User: The target is a histidine kinase from Catenovulum, possibly just one domain of it.

Target sequence: MVIDKADALERLAGNEQLFVMLVNKFTDQYKNSTQEVANLVSSGQLKDAAVLVHSIKGAAGNLSMIELYNHAKALEAELRAENTAVDSMLTDFSQALQAVIDETSSW

Starting nanobody, numbered sequentially: QVQLVESGGGLVQAGGTLKLSCAASGSTFSIALYAWYRQAPGKQRELVASILSGEPRSYADSVKGRFTISKDNAENTLYLRMNSLKPEDTAVYYCKAALFISFDLIQYWGQGTQVTVSS

Predicted structure:
């Protein structure tokens, strides 16, 4: 499930217009984040990469972006453990972020 | 920090009326979302009504036409007027305030006020 709208609306007390605004703000802010994370990892800046992924994980959780949240959580854990062999997790994270962008492009 | 204090609960006969109040204090300037939730024994907490920037936005189907949410900005107080109360409305009613910093949802809850509706 890319986005669980019903779950998000419970946290937002049924405010659909607020939810759409937050989702659009999210995709605006993070659409290039896969590249930014990849650049940080390739330059050895694993803590900075983890901080960025943590921010995306938190926002995805609040907006009920289920798959993105799960992949961000897994990627963050490896980056905080200073593991550099994260190419497949980066791919999964990137695909999950793109799925959110694609699903919400007509909102 | 935001503090929320509910009042106005109590015991009432079926068909009766109650008005719940939630006084908000502290750093409330950025708070735009207020809501009432309730939790009956053995059930999950459920949304009753919400108000965003002074505009009512949602009511649970079970309370539509009977309950009215409102907020007095001068008194910084959220209200829930409950008419035609039923035994099924028996629950602890909680006030919630929320704000967003970036995408972080910061939530504040009151300690709740008991509403008991006798048949």
């Amino acid at each position: 499930m890319v986005i669980d709208k019903a779950d998000a609306l419970e946290r937002l007390a049924g405010n659909e217009q607020l939810f759409v605004m937050l989702v659009n703000k999210f995709t605006d802010q993070y659409k290039n984040s896969t590249q930014e994370v990849a650049n940080l990892v390739s330059s050895g800046q694993l803590k900075d990469a983890a901080v960025l992924v943590h921010s995306i994980k938190g926002a995805a959780g609040n907006l009920s972006m289920i798959e993105l949240y799960n992949h961000a959580k897994a990627l963050e854990a490896e980056l905080r453990a200073e593991n550099t062999a994260v190419d497949s997790m980066l791919t999964d994270f990137s695909q999950a972020l793109q799925a959110v962008i694609d699903e919400t492009s007509s909102w | 920090q935001v503090q929320l204090v509910e009042s106005g609960g109590g015991l009432v006969q079926a068909g009766g009326t109650l008005k719940l109040s939630c006084a908000a204090s502290g750093s409330t300037f950025s708070i735009a979302l207020y809501a009432w939730y309730r939790q009956a024994p053995g059930k999950q907490r459920e949304l009753v009504a919400s108000i965003l920037s002074g505009e009512p936005r949602s009511y649970a189907d079970s309370v539509k036409g009977r309950f009215t949410i409102s907020k007095d900005n001068a008194e910084n107080t959220l209200y829930l007027r409950m008419n035609s109360l039923k035994p099924e409305d028996t629950a602890v009613y909680y006030c919630k305030a929320a704000l967003f910093i970036s995408f972080d949802l910061i939530q504040y809850w009151g300690q709740g006020t008991q509403v008991t509706v006798s048949s």

Expert: All binding outcomes here are predictions, drawn from computed structures of the complex rather than from measurements.

User: What happens with L52N in CDR2 and L105M in CDR3?

Expert: This variant is predicted to bind far better and becomes the baseline. The starting design has no reliable pose, but now binder Asn52 rests against target Asn15 and hydrogen-bonds to it, while Met105 lies against target Arg11. Pairing amides plausibly helps, though neither substitution is tested alone.

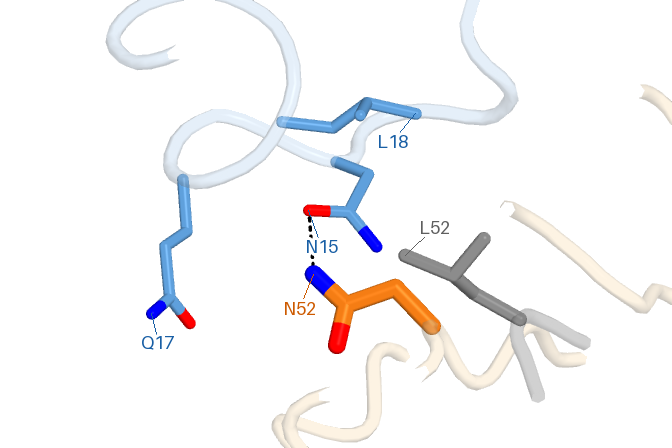
L52N near target Asn15, Gln17 and Leu18, with the old side chain gray, the new one orange and target residues blue. Dashes in these pictures mark polar contacts in a single prediction; a bond that most other predictions lack is treated as absent in the text.

User: What about F100M, F103Y and D104P in CDR3?

Expert: Predicted binding is far worse, with no dependable pose. In the baseline, Phe100 covers target Leu12, Leu18 and Leu22, and Phe103 sits against target Lys25, Phe26, Ala59 and Leu63. Asp104 and the Phe103 backbone hydrogen-bond to target Asn62. Any of the changes could disrupt this largely hydrophobic fit.

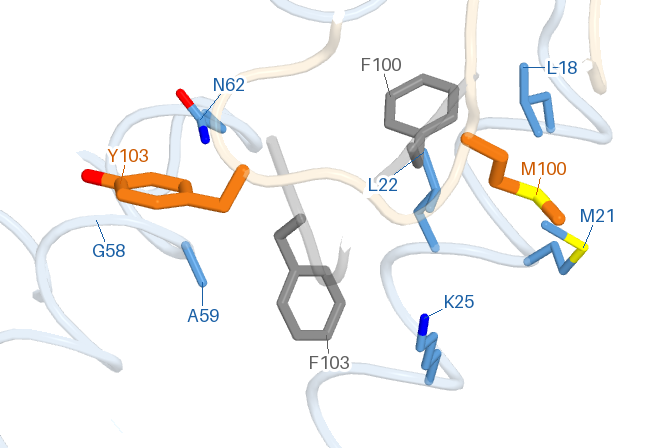
F103Y and F100M laid onto the earlier pose, near target Leu18, Leu22, Lys25 and Asn62.

User: And N52P?

Expert: It is predicted to bind worse. Proline still touches target Asn15 but lacks the amide for that hydrogen bond, a likely cause. Binder Leu33 also leaves Asn15, and binder Pro56 leaves target Gln17.

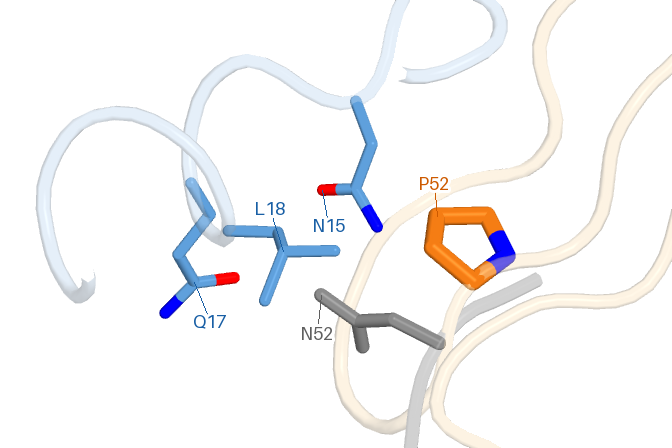
N52P near target Asn15, Gln17 and Leu18.

User: How does S58V in CDR2 fare?

Expert: Predicted binding is better, so Val58 joins the baseline. Serine only grazes target Ala13 and Gly14, whereas valine settles against Gly14. Glycine leaves its backbone exposed, which may suit a compact nonpolar neighbor.

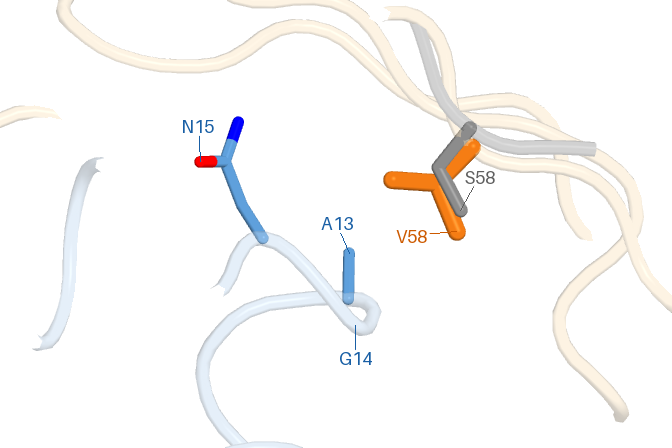
S58V beside target Ala13, Gly14 and Asn15.

User: What does A32Q do in CDR1?

Expert: The prediction is for worse binding. Alanine makes no lasting contact, and glutamine merely brushes target Leu18 and Met21, nonpolar partners for a polar group. Binder Lys96 gains a hydrogen bond to the target's Arg11 backbone, but Pro56 loses target Gln17, suggesting an unhelpful shift.

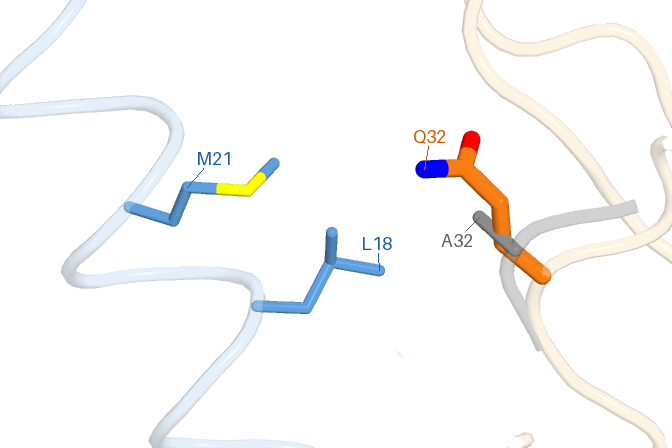
A32Q near target Leu18 and Met21.

User: And Q107N in CDR3?

Expert: Predicted binding is about the same, and the baseline stands. Neither amide steadily reaches the target. Binder Asn52 loses its hydrogen bond to target Asn15, without evident cost here.

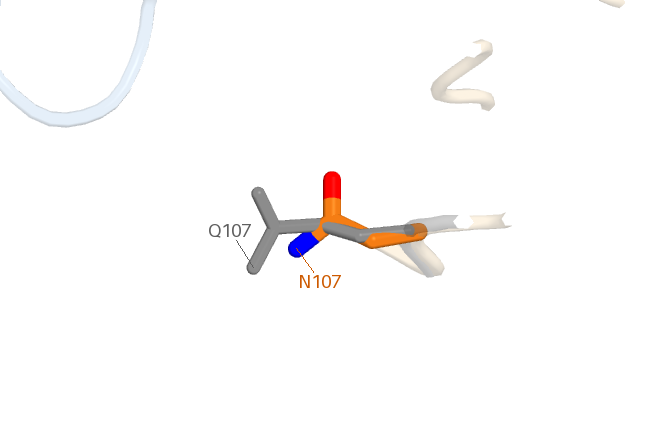
Q107N, with no target residue close enough to draw.

User: What about G54A in CDR2?

Expert: It makes little predicted difference, so Gly54 stays. Both residues only skim target Gln17, and the added methyl appears to find nothing to fill.

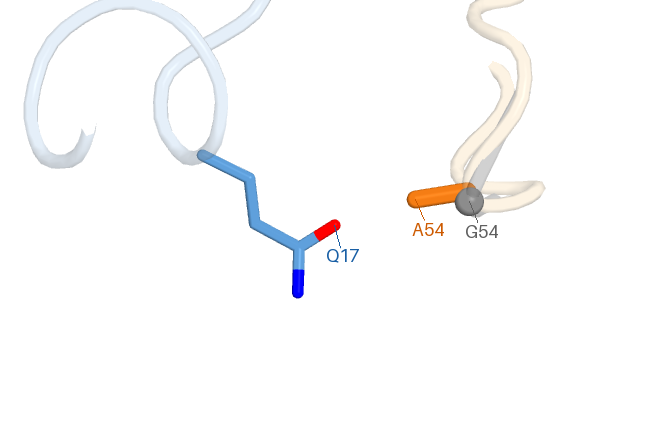
G54A near target Gln17.

User: How about N52F with F100W?

Expert: The pair is predicted to bind far worse. Phe52 lies against target Asn15 and Leu18 but gives up the hydrogen bond. Trp100 keeps phenylalanine's partners, target Leu12, Leu18 and Leu22. Lost polar pairing, extra bulk or both could be responsible.

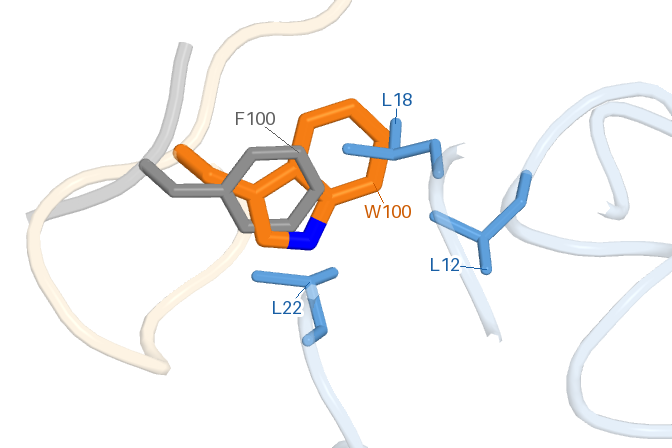
F100W beside target Leu12, Leu18 and Leu22.

User: What of L33F in CDR1, with S50T and V58M in CDR2?

Expert: Binding is expected to be worse. Phe33 keeps target Leu12 and Ala13 but trades Asn15 for Leu18. Thr50 retains serine's hydrogen bond to the Ala13 backbone and adds packing there. Met58 leaves target Gly14 and only grazes Ala13. Binder Arg57 gains a hydrogen bond to target Gln17 as Pro56 loses contact with it. The larger side chains may fit this loop less closely.

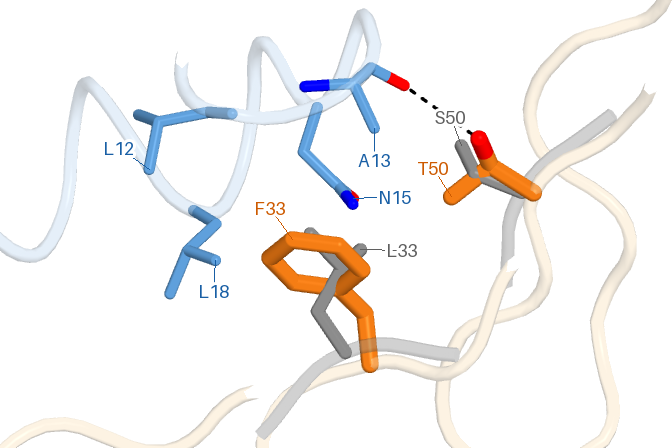
L33F and S50T near target Leu12, Ala13, Asn15 and Leu18.

User: And P56A in CDR2?

Expert: This variant is predicted to bind better and becomes the baseline. Ala56 keeps proline's contact with target Gln17 and adds a backbone hydrogen bond to target Asn15. Removing the ring frees a backbone NH and may let the loop settle. Binder Asn52 now also hydrogen-bonds to Gln17, Val58 reaches Asn15, and Leu33 meets target Leu18.

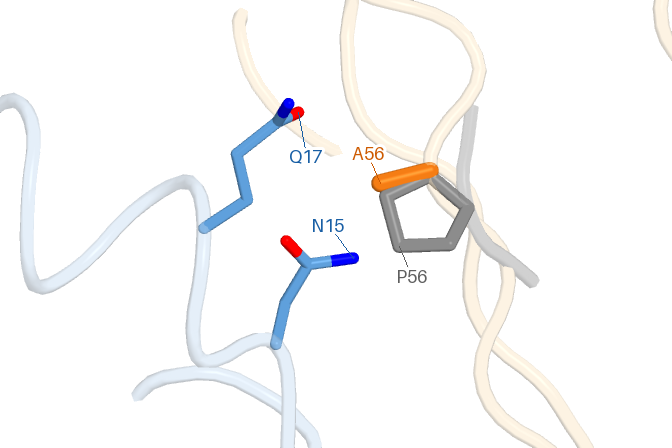
P56A beside target Asn15 and Gln17.

User: What does Q107N do on this baseline?

Expert: Again predicted binding hardly changes, and Gln107 stays. Neither side chain holds a contact with the target.

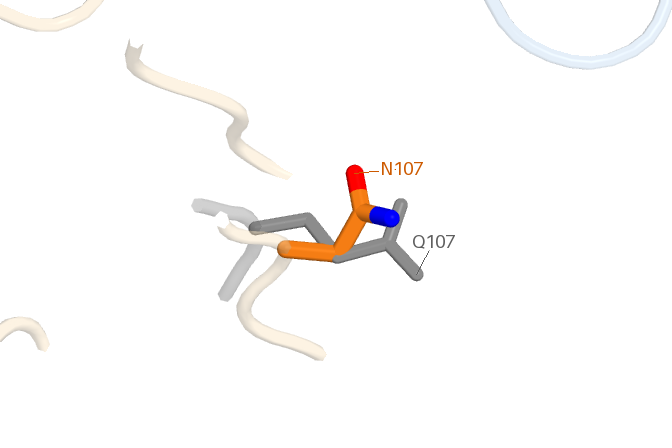
Q107N, with no target residue within drawing range.

User: How do L33I, V58Y and F103V fare?

Expert: They are predicted to bind far worse, leaving no reliable pose. Baseline Leu33 and Val58 flank target Asn15, while Phe103 fills the site by target Phe26 and Leu63. Valine may underfill that site, but altered branching at 33 or bulk at 58 could also matter.

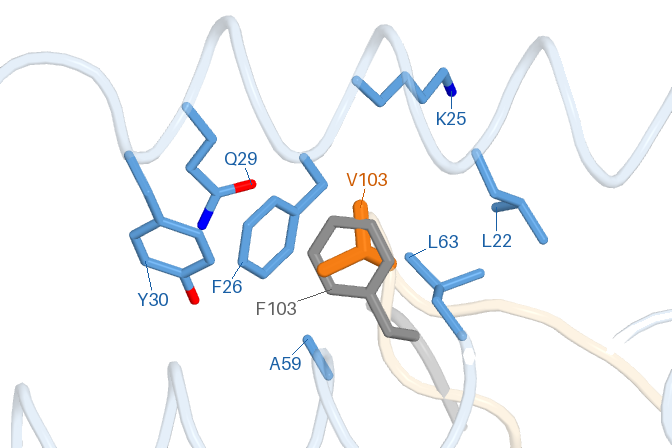
F103V near target Lys25, Phe26, Ala59 and Leu63.

User: What about S30N in CDR1, with A98L and F100I in CDR3?

Expert: Better binding is predicted, and all three enter the baseline. Position 30 stays clear of the target. Leu98 reaches target Leu12, which alanine does not, while Ile100 releases Leu12 and keeps Leu18 and Leu22. Sharing these leucines between aliphatic side chains may improve the fit, though no substitution is isolated.

Elsewhere, binder Ala32 meets target Leu18, Leu33 trades Leu12 for Ala13, and Ser50 gains a hydrogen bond to Asn15. Binder Asp104 loses its bond to target Asn62.

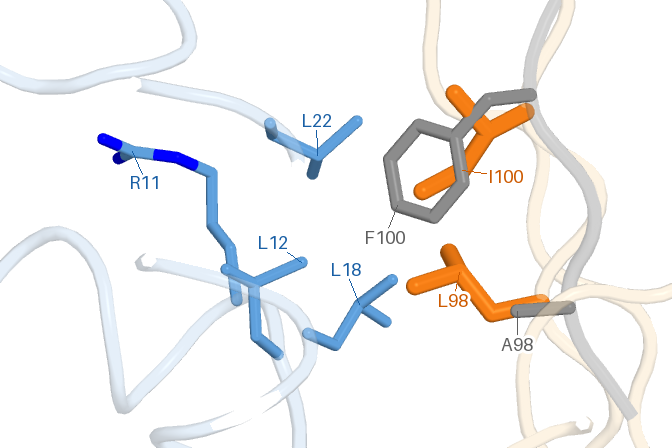
F100I and A98L near target Arg11, Leu12, Leu18 and Leu22.

User: And V58M, L98D and M105L?

Expert: Predicted binding is far worse. Asp98 abandons target Leu12 and only brushes Arg11. Met58 keeps target Gly14 but loses Asn15, and Leu105 keeps Leu12 but loses target Asn62. Binder Ala32 leaves Leu18, and Asn52 loses its bond to Gln17. A charge beside the leucine patch is one plausible cause.

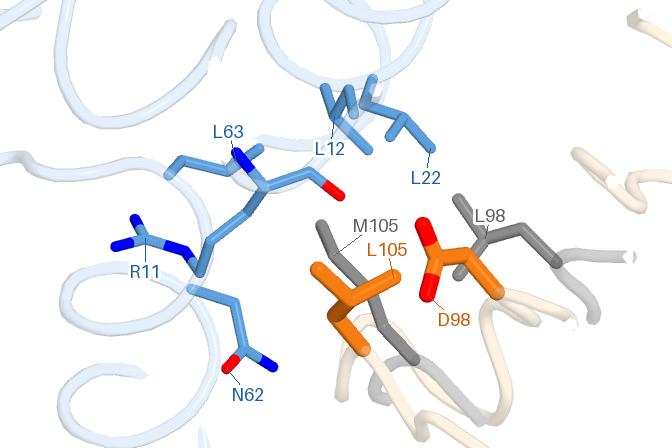
M105L and L98D near target Arg11, Leu12 and Asn62.

User: What happens with L33V and S50P?

Expert: This variant is expected to bind far worse. The shorter Val33 only skims target Ala13, Asn15 and Leu18, where leucine sits snugly. Pro50 lacks serine's hydroxyl and loses the hydrogen bonds to Asn15 and the Ala13 backbone. Binder Asn52 also leaves Asn15 and Ala32 leaves Leu18, suggesting a wider loosening.

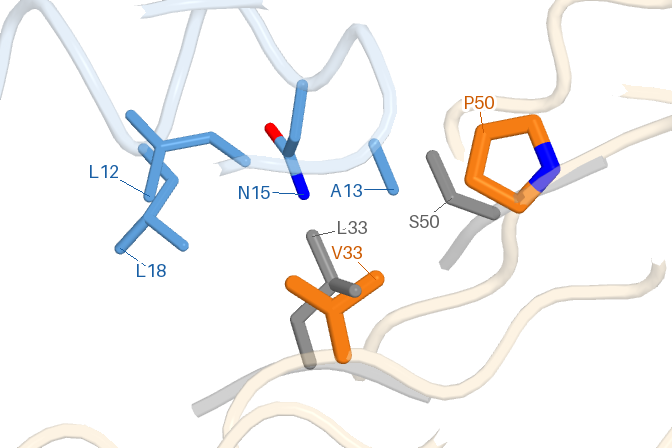
L33V and S50P near target Leu12, Ala13, Asn15 and Leu18.

User: How about A56L with V58L?

Expert: Far worse binding is predicted. Leu56 loses both target Gln17 and the backbone bond to Asn15, while Leu58 keeps only Gly14. Binder Ala32 and Leu33 lose contacts too, so the added bulk may push the surfaces apart.

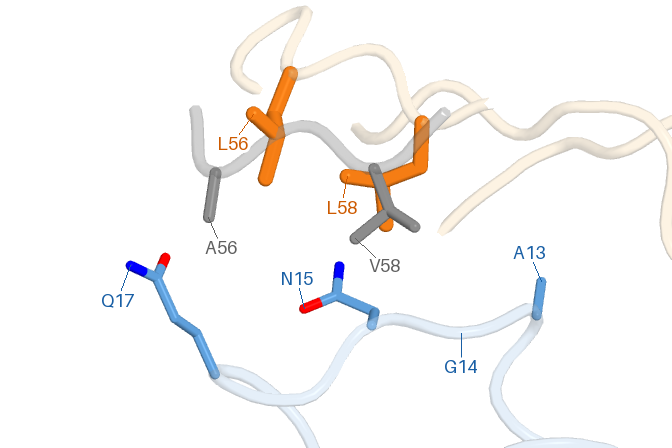
V58L and A56L near target Gly14, Asn15 and Gln17.

User: And G54Q?

Expert: Predicted binding stays about level, so Gly54 remains. Glutamine reaches target Met21 where glycine has no steady partner, but this contact brings no apparent benefit.

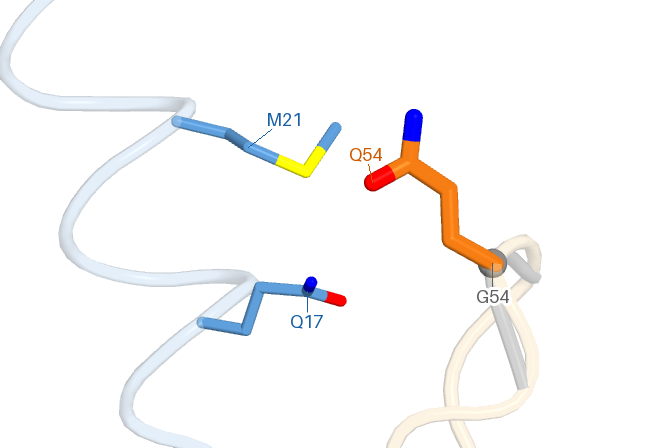
G54Q near target Gln17 and Met21.

User: What about S50Q with F103Y?

Expert: The variant is predicted to bind far worse and has no trustworthy pose. Glutamine may be too long for serine's place against target Ala13 and Asn15. Tyrosine adds a hydroxyl to a ring nestled among target Phe26, Tyr30, Ala59 and Leu63. Either could be costly.

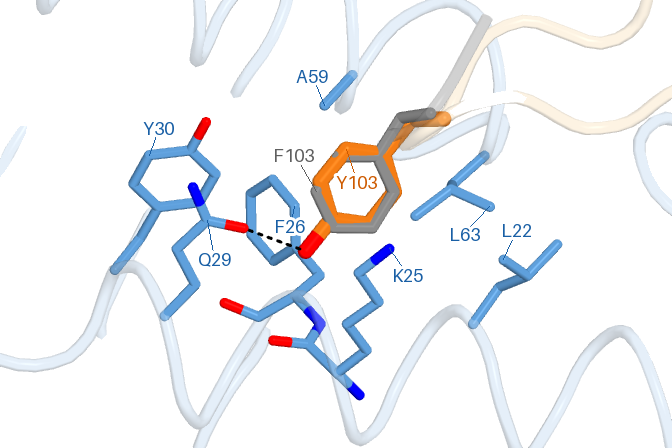
F103Y near target Phe26, Tyr30, Ala59 and Leu63.

User: Which design comes out best, and what does this target want?

Expert: The best carries S30N, L52N, P56A, S58V, A98L, F100I and L105M. It has a confidently modeled interface and is predicted to bind far better than the start.

Its sequence is: QVQLVESGGGLVQAGGTLKLSCAASGSTFNIALYAWYRQAPGKQRELVASINSGEARVYADSVKGRFTISKDNAENTLYLRMNSLKPEDTAVYYCKALLIISFDMIQYWGQGTQVTVSS

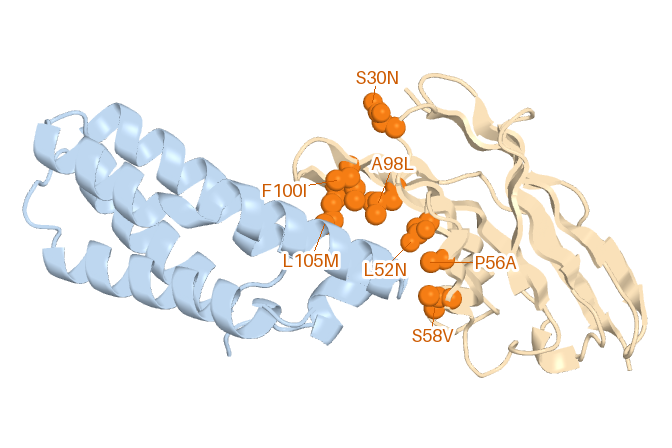
The final complex, target pale blue and binder pale orange, with side chains changed from the start as orange spheres.

Against the target's Ala13 to Asn15 loop and nearby Gln17, the predictions favor compact binder residues: Ser50 and Asn52 for side-chain hydrogen bonds, Ala56 for a backbone bond, and Val58 for close packing. Binder Leu33 links this loop to target Leu18.

On the target's helices they favor nonpolar side chains: Leu98 and Met105 on Leu12, and Ile100 on Leu18 and Leu22. Binder Phe103 sits among Lys25, Phe26, Tyr30, Ala59 and Leu63, its backbone bonded to Asn62. Every variant replacing it loses its pose, though each carries other substitutions.

The predictions argue against proline at binder positions 52 and 56 and glutamine at 32. Less certainly, because these come only in combinations, they disfavor proline at 50, bulk at 50, 52, 56 or 58, and a negative charge at 98. The substitutions tried at 54 and 107 make little difference.